# Side-chain swaps in a minibinder against a ferric uptake regulator

This site on the ferric uptake regulation protein from Bacteroidales mixes nonpolar side chains with lysines and exposed backbone. A binder has to cover the greasy surface without stranding polar groups away from water. All structures and binding outcomes here are computed, not measured.

Target: MANFIKEHLLKYGIKPSLQRMAVMNYLMQHKTHPTAEEIFNDLYPVIPTLSKTTVYNTLKLFAEHNAILCIQIDDKNARYDADTSSHAHFRCKSCGCIHDLKIEGLETIHIENYGELTVTECHIYYKGYCKNCLEKQANENENNN

Starting binder: QKEIYELLAALTDEELEEEMEFAAEQYEFAKKTGNKELAKFLEELFINYTLEELKEYIRKANQ

Folding the sequences together gives this model.
Amino acid sequence: MANFIKEHLLKYGIKPSLQRMAVMNYLMQHKTHPTAEEIFNDLYPVIPTLSKTTVYNTLKLFAEHNAILCIQIDDKNARYDADTSSHAHFRCKSCGCIHDLKIEGLETIHIENYGELTVTECHIYYKGYCKNCLEKQANENENNN
Amino acid sequence: QKEIYELLAALTDEELEEEMEFAAEQYEFAKKTGNKELAKFLEELFINYTLEELKEYIRKANQ
Repeated sequence: MANFIKEHLLKYGIKPSLQRMAVMNYLMQHKTHPTAEEIFNDLYPVIPTLSKTTVYNTLKLFAEHNAILCIQIDDKNARYDADTSSHAHFRCKSCGCIHDLKIEGLETIHIENYGELTVTECHIYYKGYCKNCLEKQANENENNN
Repeated sequence: QKEIYELLAALTDEELEEEMEFAAEQYEFAKKTGNKELAKFLEELFINYTLEELKEYIRKANQ
């Protein structure tokens, strides 16, 4: 596991360190689309040398090297995803949970803007209500009636 | 703390020496600011070891 994390960082031109490997390993093990603060809070008990600033700088470095995605689906906080493959994200407006959606054919989307533009990222966000939240609301309405 | 030792095991000697240098800096900071828990953590993990002693500890911890 640790050798895979180290080689993954090197693949993206990132010099390995204990803190960098810990952050990358966390993102690969926790597909919860965490914020920087959530990453810090979960890792700090294990790595007490970690600071919030180090986490933010590490995530910025990873995103600049295209090793992770920075997801702007939450109005207040960036979230992070180690899966850099083409896919979409869904956020439930009620519970705030973020889901990965597999989308086929994204690479075939025609871009009418001309060769003056170099596209490096494409983000697709859906927002709505998950099934659990819709069922909870329906049950609450029945009980109140 | 098995997760830390697993990660450290992937580092070369030079990379481990860099981690030990960082730990020494953090140890002095922890002492200066009165952070006794961080200081104890660093003593137990890094400060009290030479490179070869740390490598042996990492191997034993990952058995």

The 63-residue starting binder is the first running best. Swaps always refer to the binder, and target residues are labelled as such.

## E3D+A10K+E15L+L42A

This mutant is predicted to bind far more loosely than the running best, and has no reliable placement. In helix 1, A10 sits against target A2, N3 and K6, while E15 in helix 2 pairs with that lysine. Adding a positive charge and removing a negative one may repel target K6, though the peripheral E3 and L42 also change.

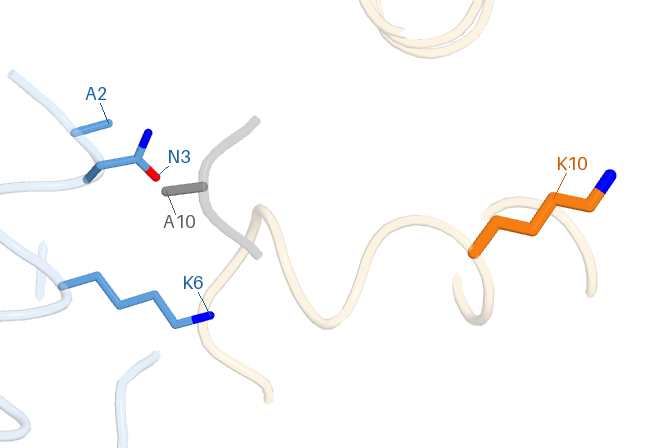
A10K laid onto the earlier pose near target A2, N3 and K6, with the old side chain gray, the new one orange and target residues blue. Throughout, dashed lines are the polar contacts of just the one model drawn; the text follows the consensus of the predictions, so the two can differ.

## E15V+F22M

Against the running best, the computed outcome of E15V+F22M is negative for binding. Valine gives up the salt bridge to target K6 and only grazes target K15, P16 and S17. Also in helix 2, methionine loses the ring's contact with target Q19. New contacts from binder L11 apparently fail to compensate.

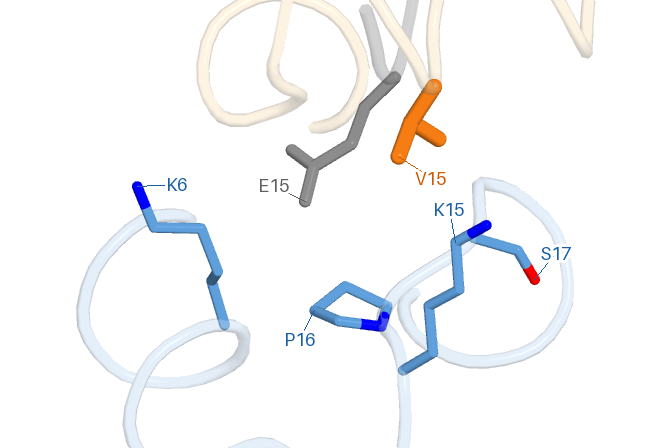
E15V with target K6, K15, P16 and S17.

## E6D+E19K

E6D+E19K hurts predicted binding badly, leaving no dependable docking. E6 only brushes target A2, but E19 in helix 2 lies against target S17 and L18 and hydrogen-bonds to the latter's backbone. Lysine cannot accept that bond, making it the likelier cause.

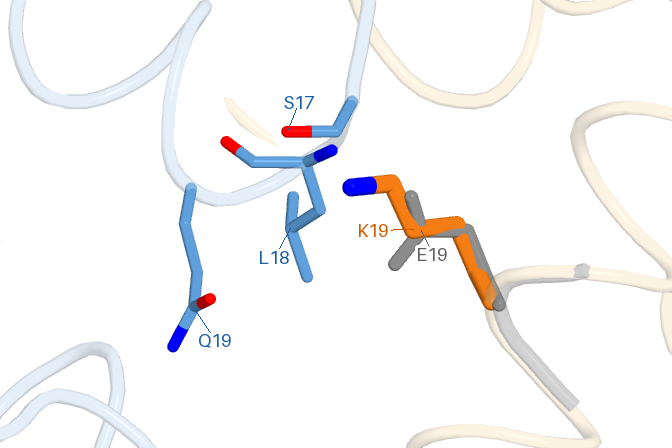
E19K overlaid on the earlier pose, with target S17, L18 and Q19.

## I4Y+A10Y

When I4Y+A10Y enters helix 1, modelled binding is weakened. Y4 trades target V46 for target P48, and Y10 keeps its backbone bond to target K6 but loses alanine's packing. The binder shifts, pulling its L7 off target M21 and A22, which suggests the rings are too bulky.

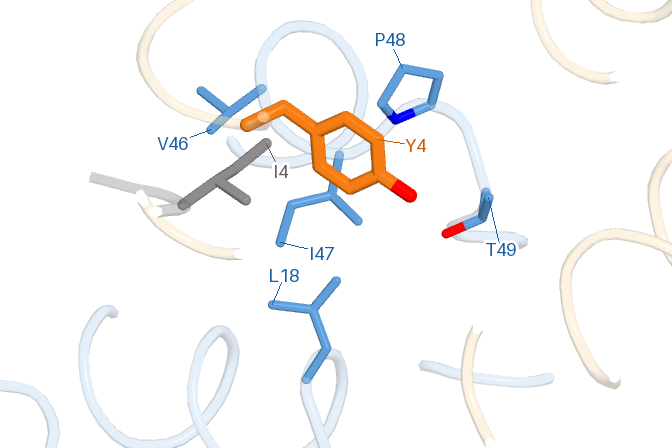
I4Y with target L18, V46, I47, P48 and T49.

## E3N+L8F+A10R+E18D

Predicted affinity for this mutant is severely compromised, and its position is uncertain. Phenylalanine may crowd target L18, which L8 touches, and arginine brings positive charge toward target K6. In helix 2, aspartate may be too short to keep E18's salt bridge with target K15.

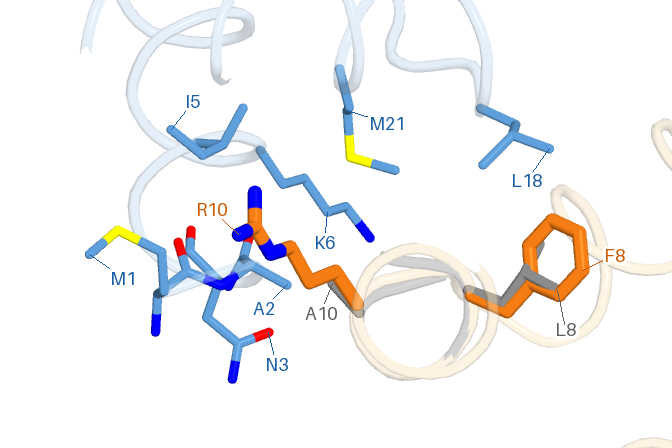
A10R+L8F overlaid on the earlier pose, with target A2, N3, K6, L18 and M21.

## E3L+L7P+E19F+F41D

Much weaker binding is computed for this mutant, with no settled arrangement. L7 normally nestles among target A2, L18, M21 and A22, and proline probably distorts its helix. The mutant also removes E19's hydrogen-bonding group and the helix 3 ring that covers target P48.

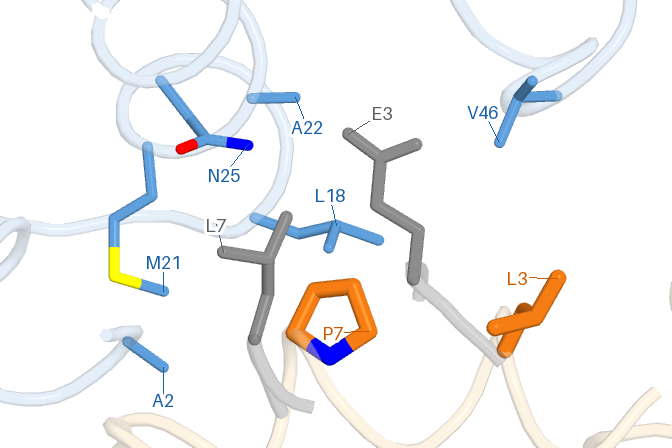
L7P+E3L overlaid on the earlier pose, with target L18, M21, A22 and V46.

## E6Y+F41W

E6Y+F41W gives a far tighter predicted binder than the running best. Where glutamate hardly reached target A2, Y6 rests against target M1 and A2 and hydrogen-bonds to their backbone. W41 keeps target P48 and adds target I47. Larger rings plausibly bury more surface at both ends of the site, although neither swap is tested alone. Both are carried forward.

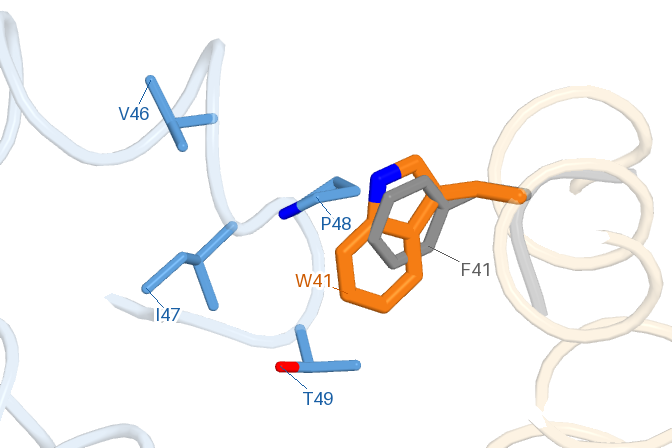
F41W with target V46, I47, P48 and T49.

## L7A+A10G+L11E+E18A

Compared with the new running best, this mutant computes as strongly negative for binding and cannot be placed reliably. L7 and the loop residue L11 both cover target M21, so shrinking one and charging the other probably undoes that hydrophobic patch. Glycine may loosen helix 1, and A18 cannot pair with target K15.

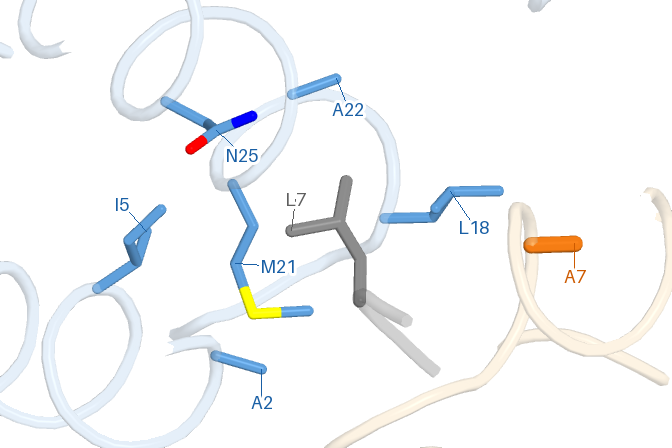
L7A overlaid on the earlier pose, with target L18, M21, A22 and N25.

## E3Q+I4G+E19K+L38I

This combination greatly hurts modelled binding, and no trustworthy complex emerges. Glycine removes the side chain touching target L18, V46 and I47, and lysine again replaces the acceptor for the backbone of target L18. L38I may also alter how helix 3 meets target P48 and T49.

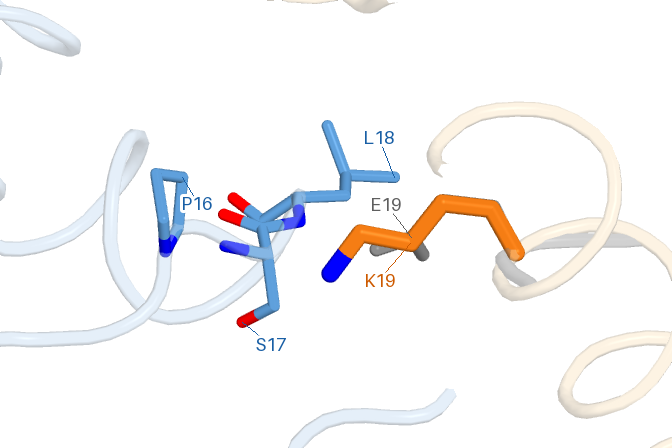
E19K overlaid on the earlier pose, with target P16, S17 and L18.

## T12Y+W41I

With T12Y+W41I in the running best, predicted binding is sharply weakened and the docking becomes uncertain. Isoleucine probably cannot span target I47 and P48 as tryptophan does. The loop residue T12 only skims target K6, but a bulky tyrosine there could contribute.

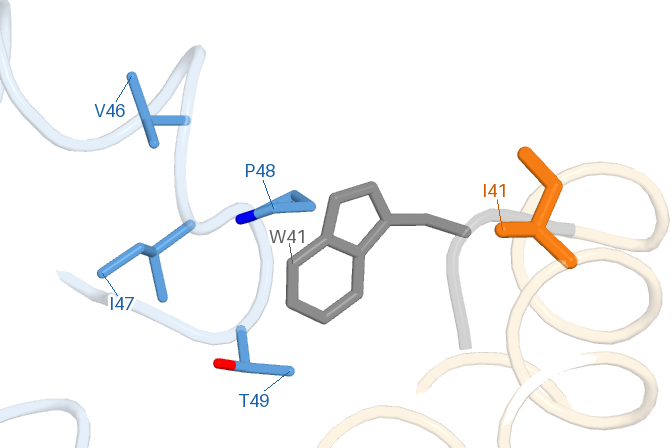
W41I overlaid on the earlier pose, with target V46, I47, P48 and T49.

## E3I+A10T+E15W+W41L

Expected affinity for this mutant is heavily compromised. I3 gains target V46 and I47, T10 adds target N3, and W15 lies against target L10, K15 and P16. However, the salt bridge to target K6 disappears, L41 loses target I47, and binder L38 loses target P48. The lost interactions seem to matter more than the new ones.

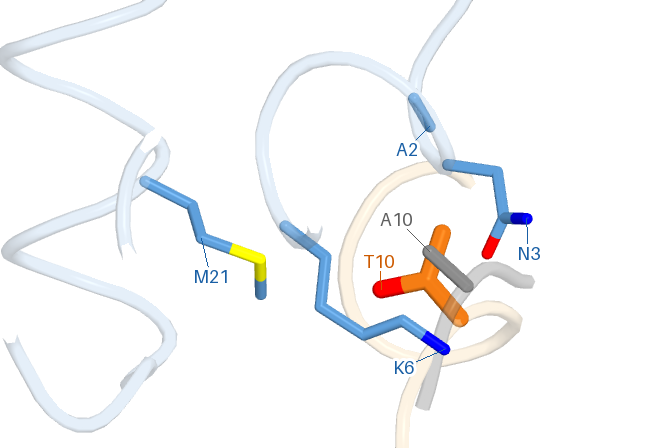
A10T with target A2, N3, K6 and M21.

## I4W+A10D+E19Y+F22H

The computation gives much weaker binding for this mutant, without a convincing placement. Tryptophan may overfill the space beside target L18, and aspartate puts charge where alanine fits closely against target A2 and K6. Helix 2 also gives up E19's carboxylate and the phenyl ring touching target Q19 and T49.

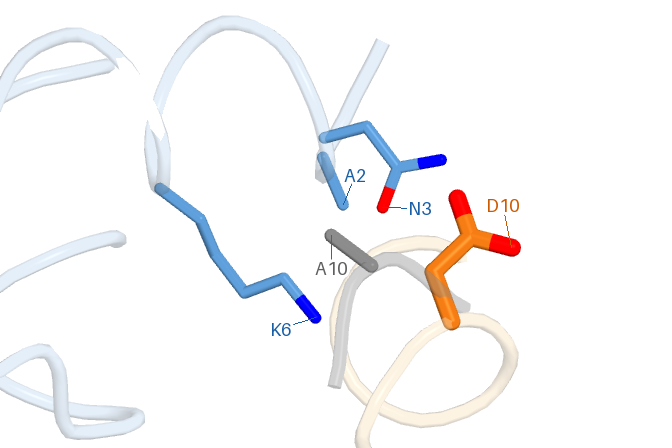
A10D with target A2, N3 and K6.

## E3Q+Y6H+Q26L+L38S

This mutant is predicted to bind about as tightly as the running best. H6 loses tyrosine's bonds to target M1 and A2, while S38 exchanges nonpolar contact for a hydrogen bond to the backbone of target P48. Q3 still grazes target V46, and L26 in helix 2 still meets target T49. Gains and losses may cancel, and the swaps are not kept.

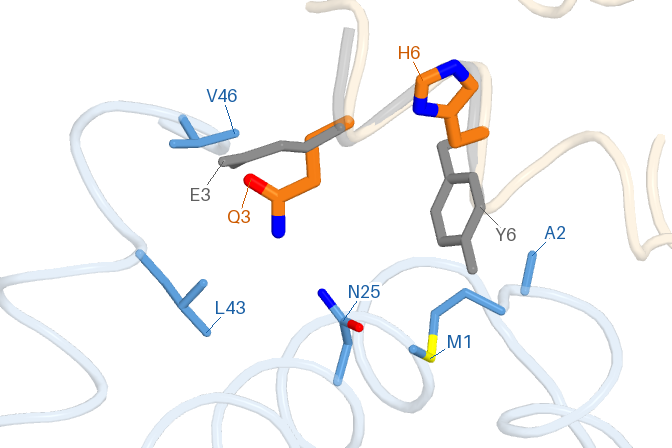
Y6H+E3Q with target M1, A2, N25, L43 and V46.

## E3A+L8Y+T12R+E18R

Relative to the running best, the computed effect of these swaps is strongly negative, with the binding geometry unresolved. R18 turns an attraction to target K15 into a likely repulsion, and R12 adds positive charge near target K6. Tyrosine may also fit against target L18 less well than L8 does.

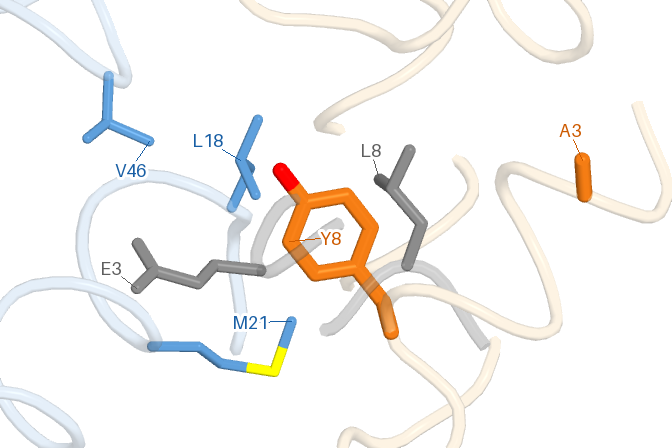
L8Y+E3A overlaid on the earlier pose, with target L18, M21 and V46.

## L8P+E18V+F22G+L38H

These swaps do great harm to predicted binding and leave no clear binding mode. Proline and glycine may destabilize helices 1 and 2 while removing side chains that touch target L18, Q19 and T49. Valine cannot form the salt bridge to target K15, and histidine changes the surface facing target P48.

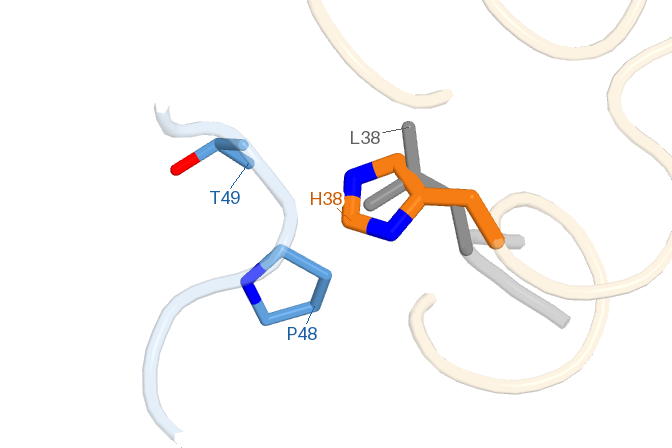
L38H overlaid on the earlier pose, with target P48 and T49.

## E3L+I4A+E37F+E43Q

When these swaps are introduced, modelled binding is improved. In helix 3, F37 reaches target Y44, P45 and P48, where glutamate made no lasting contact, while Q43 stays off the interface. A4 retains only target L18, but L3 takes over the contact with target I47. The added nonpolar coverage plausibly outweighs losing Y6's bond to target M1 and Q26's contact with target T49. No swap is isolated, and all are carried forward.

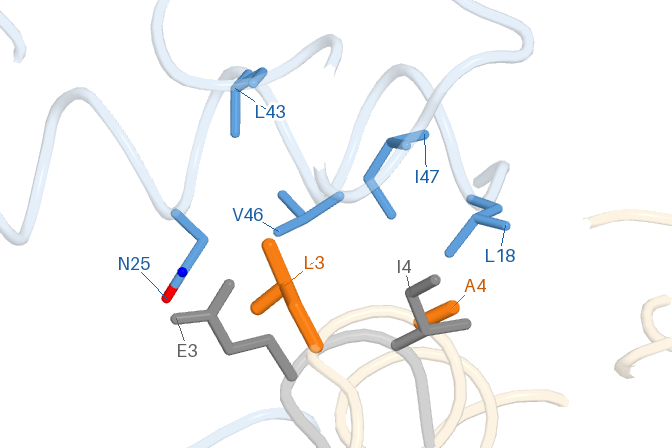
I4A+E3L with target L18, N25, L43, V46 and I47.

## E3L+I4A+E6Y+E37F+F41W+E43Q

The overall best design combines these swaps. It is predicted to bind far better than the start, with a confidently modelled interface.

Final binder: QKLAYYLLAALTDEELEEEMEFAAEQYEFAKKTGNKFLAKWLQELFINYTLEELKEYIRKANQ

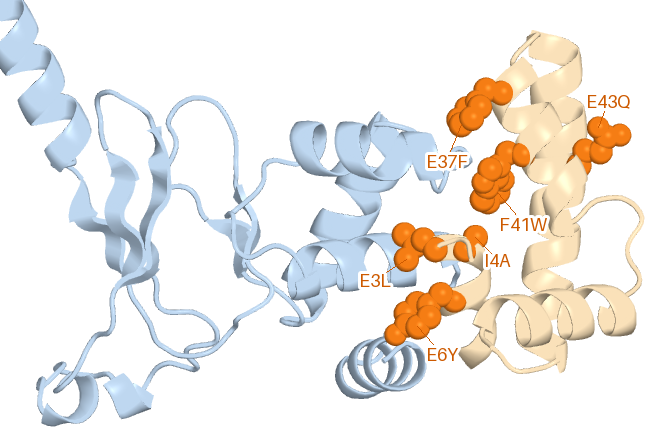
The final complex, with the target pale blue, the binder pale orange and side chains that differ from the start as orange spheres.

## What this target wants

The predictions favor a hydrophobic centre, with binder L7, L8 and L11 around target L18 and M21, and a small alanine at position 10. They also favor glutamates in helix 2: E15 for target K6, E18 for target K15, and E19 for the backbone of target L18.

Around this centre, the favored design places Y6 against the target's N-terminus, F22 by target Q19 and T49, and F37 and W41 along target Y44 to P48. Position 4 can be small when leucine occupies position 3, and position 38 appears to tolerate serine as well as leucine.

Because the swaps come in groups, single-position rules remain inferences. The predictions disfavor positive charge near the target's lysines, loss of those glutamates, proline or glycine in the contacting helices, large rings at positions 4, 8 and 10, and nonaromatic replacements at position 41.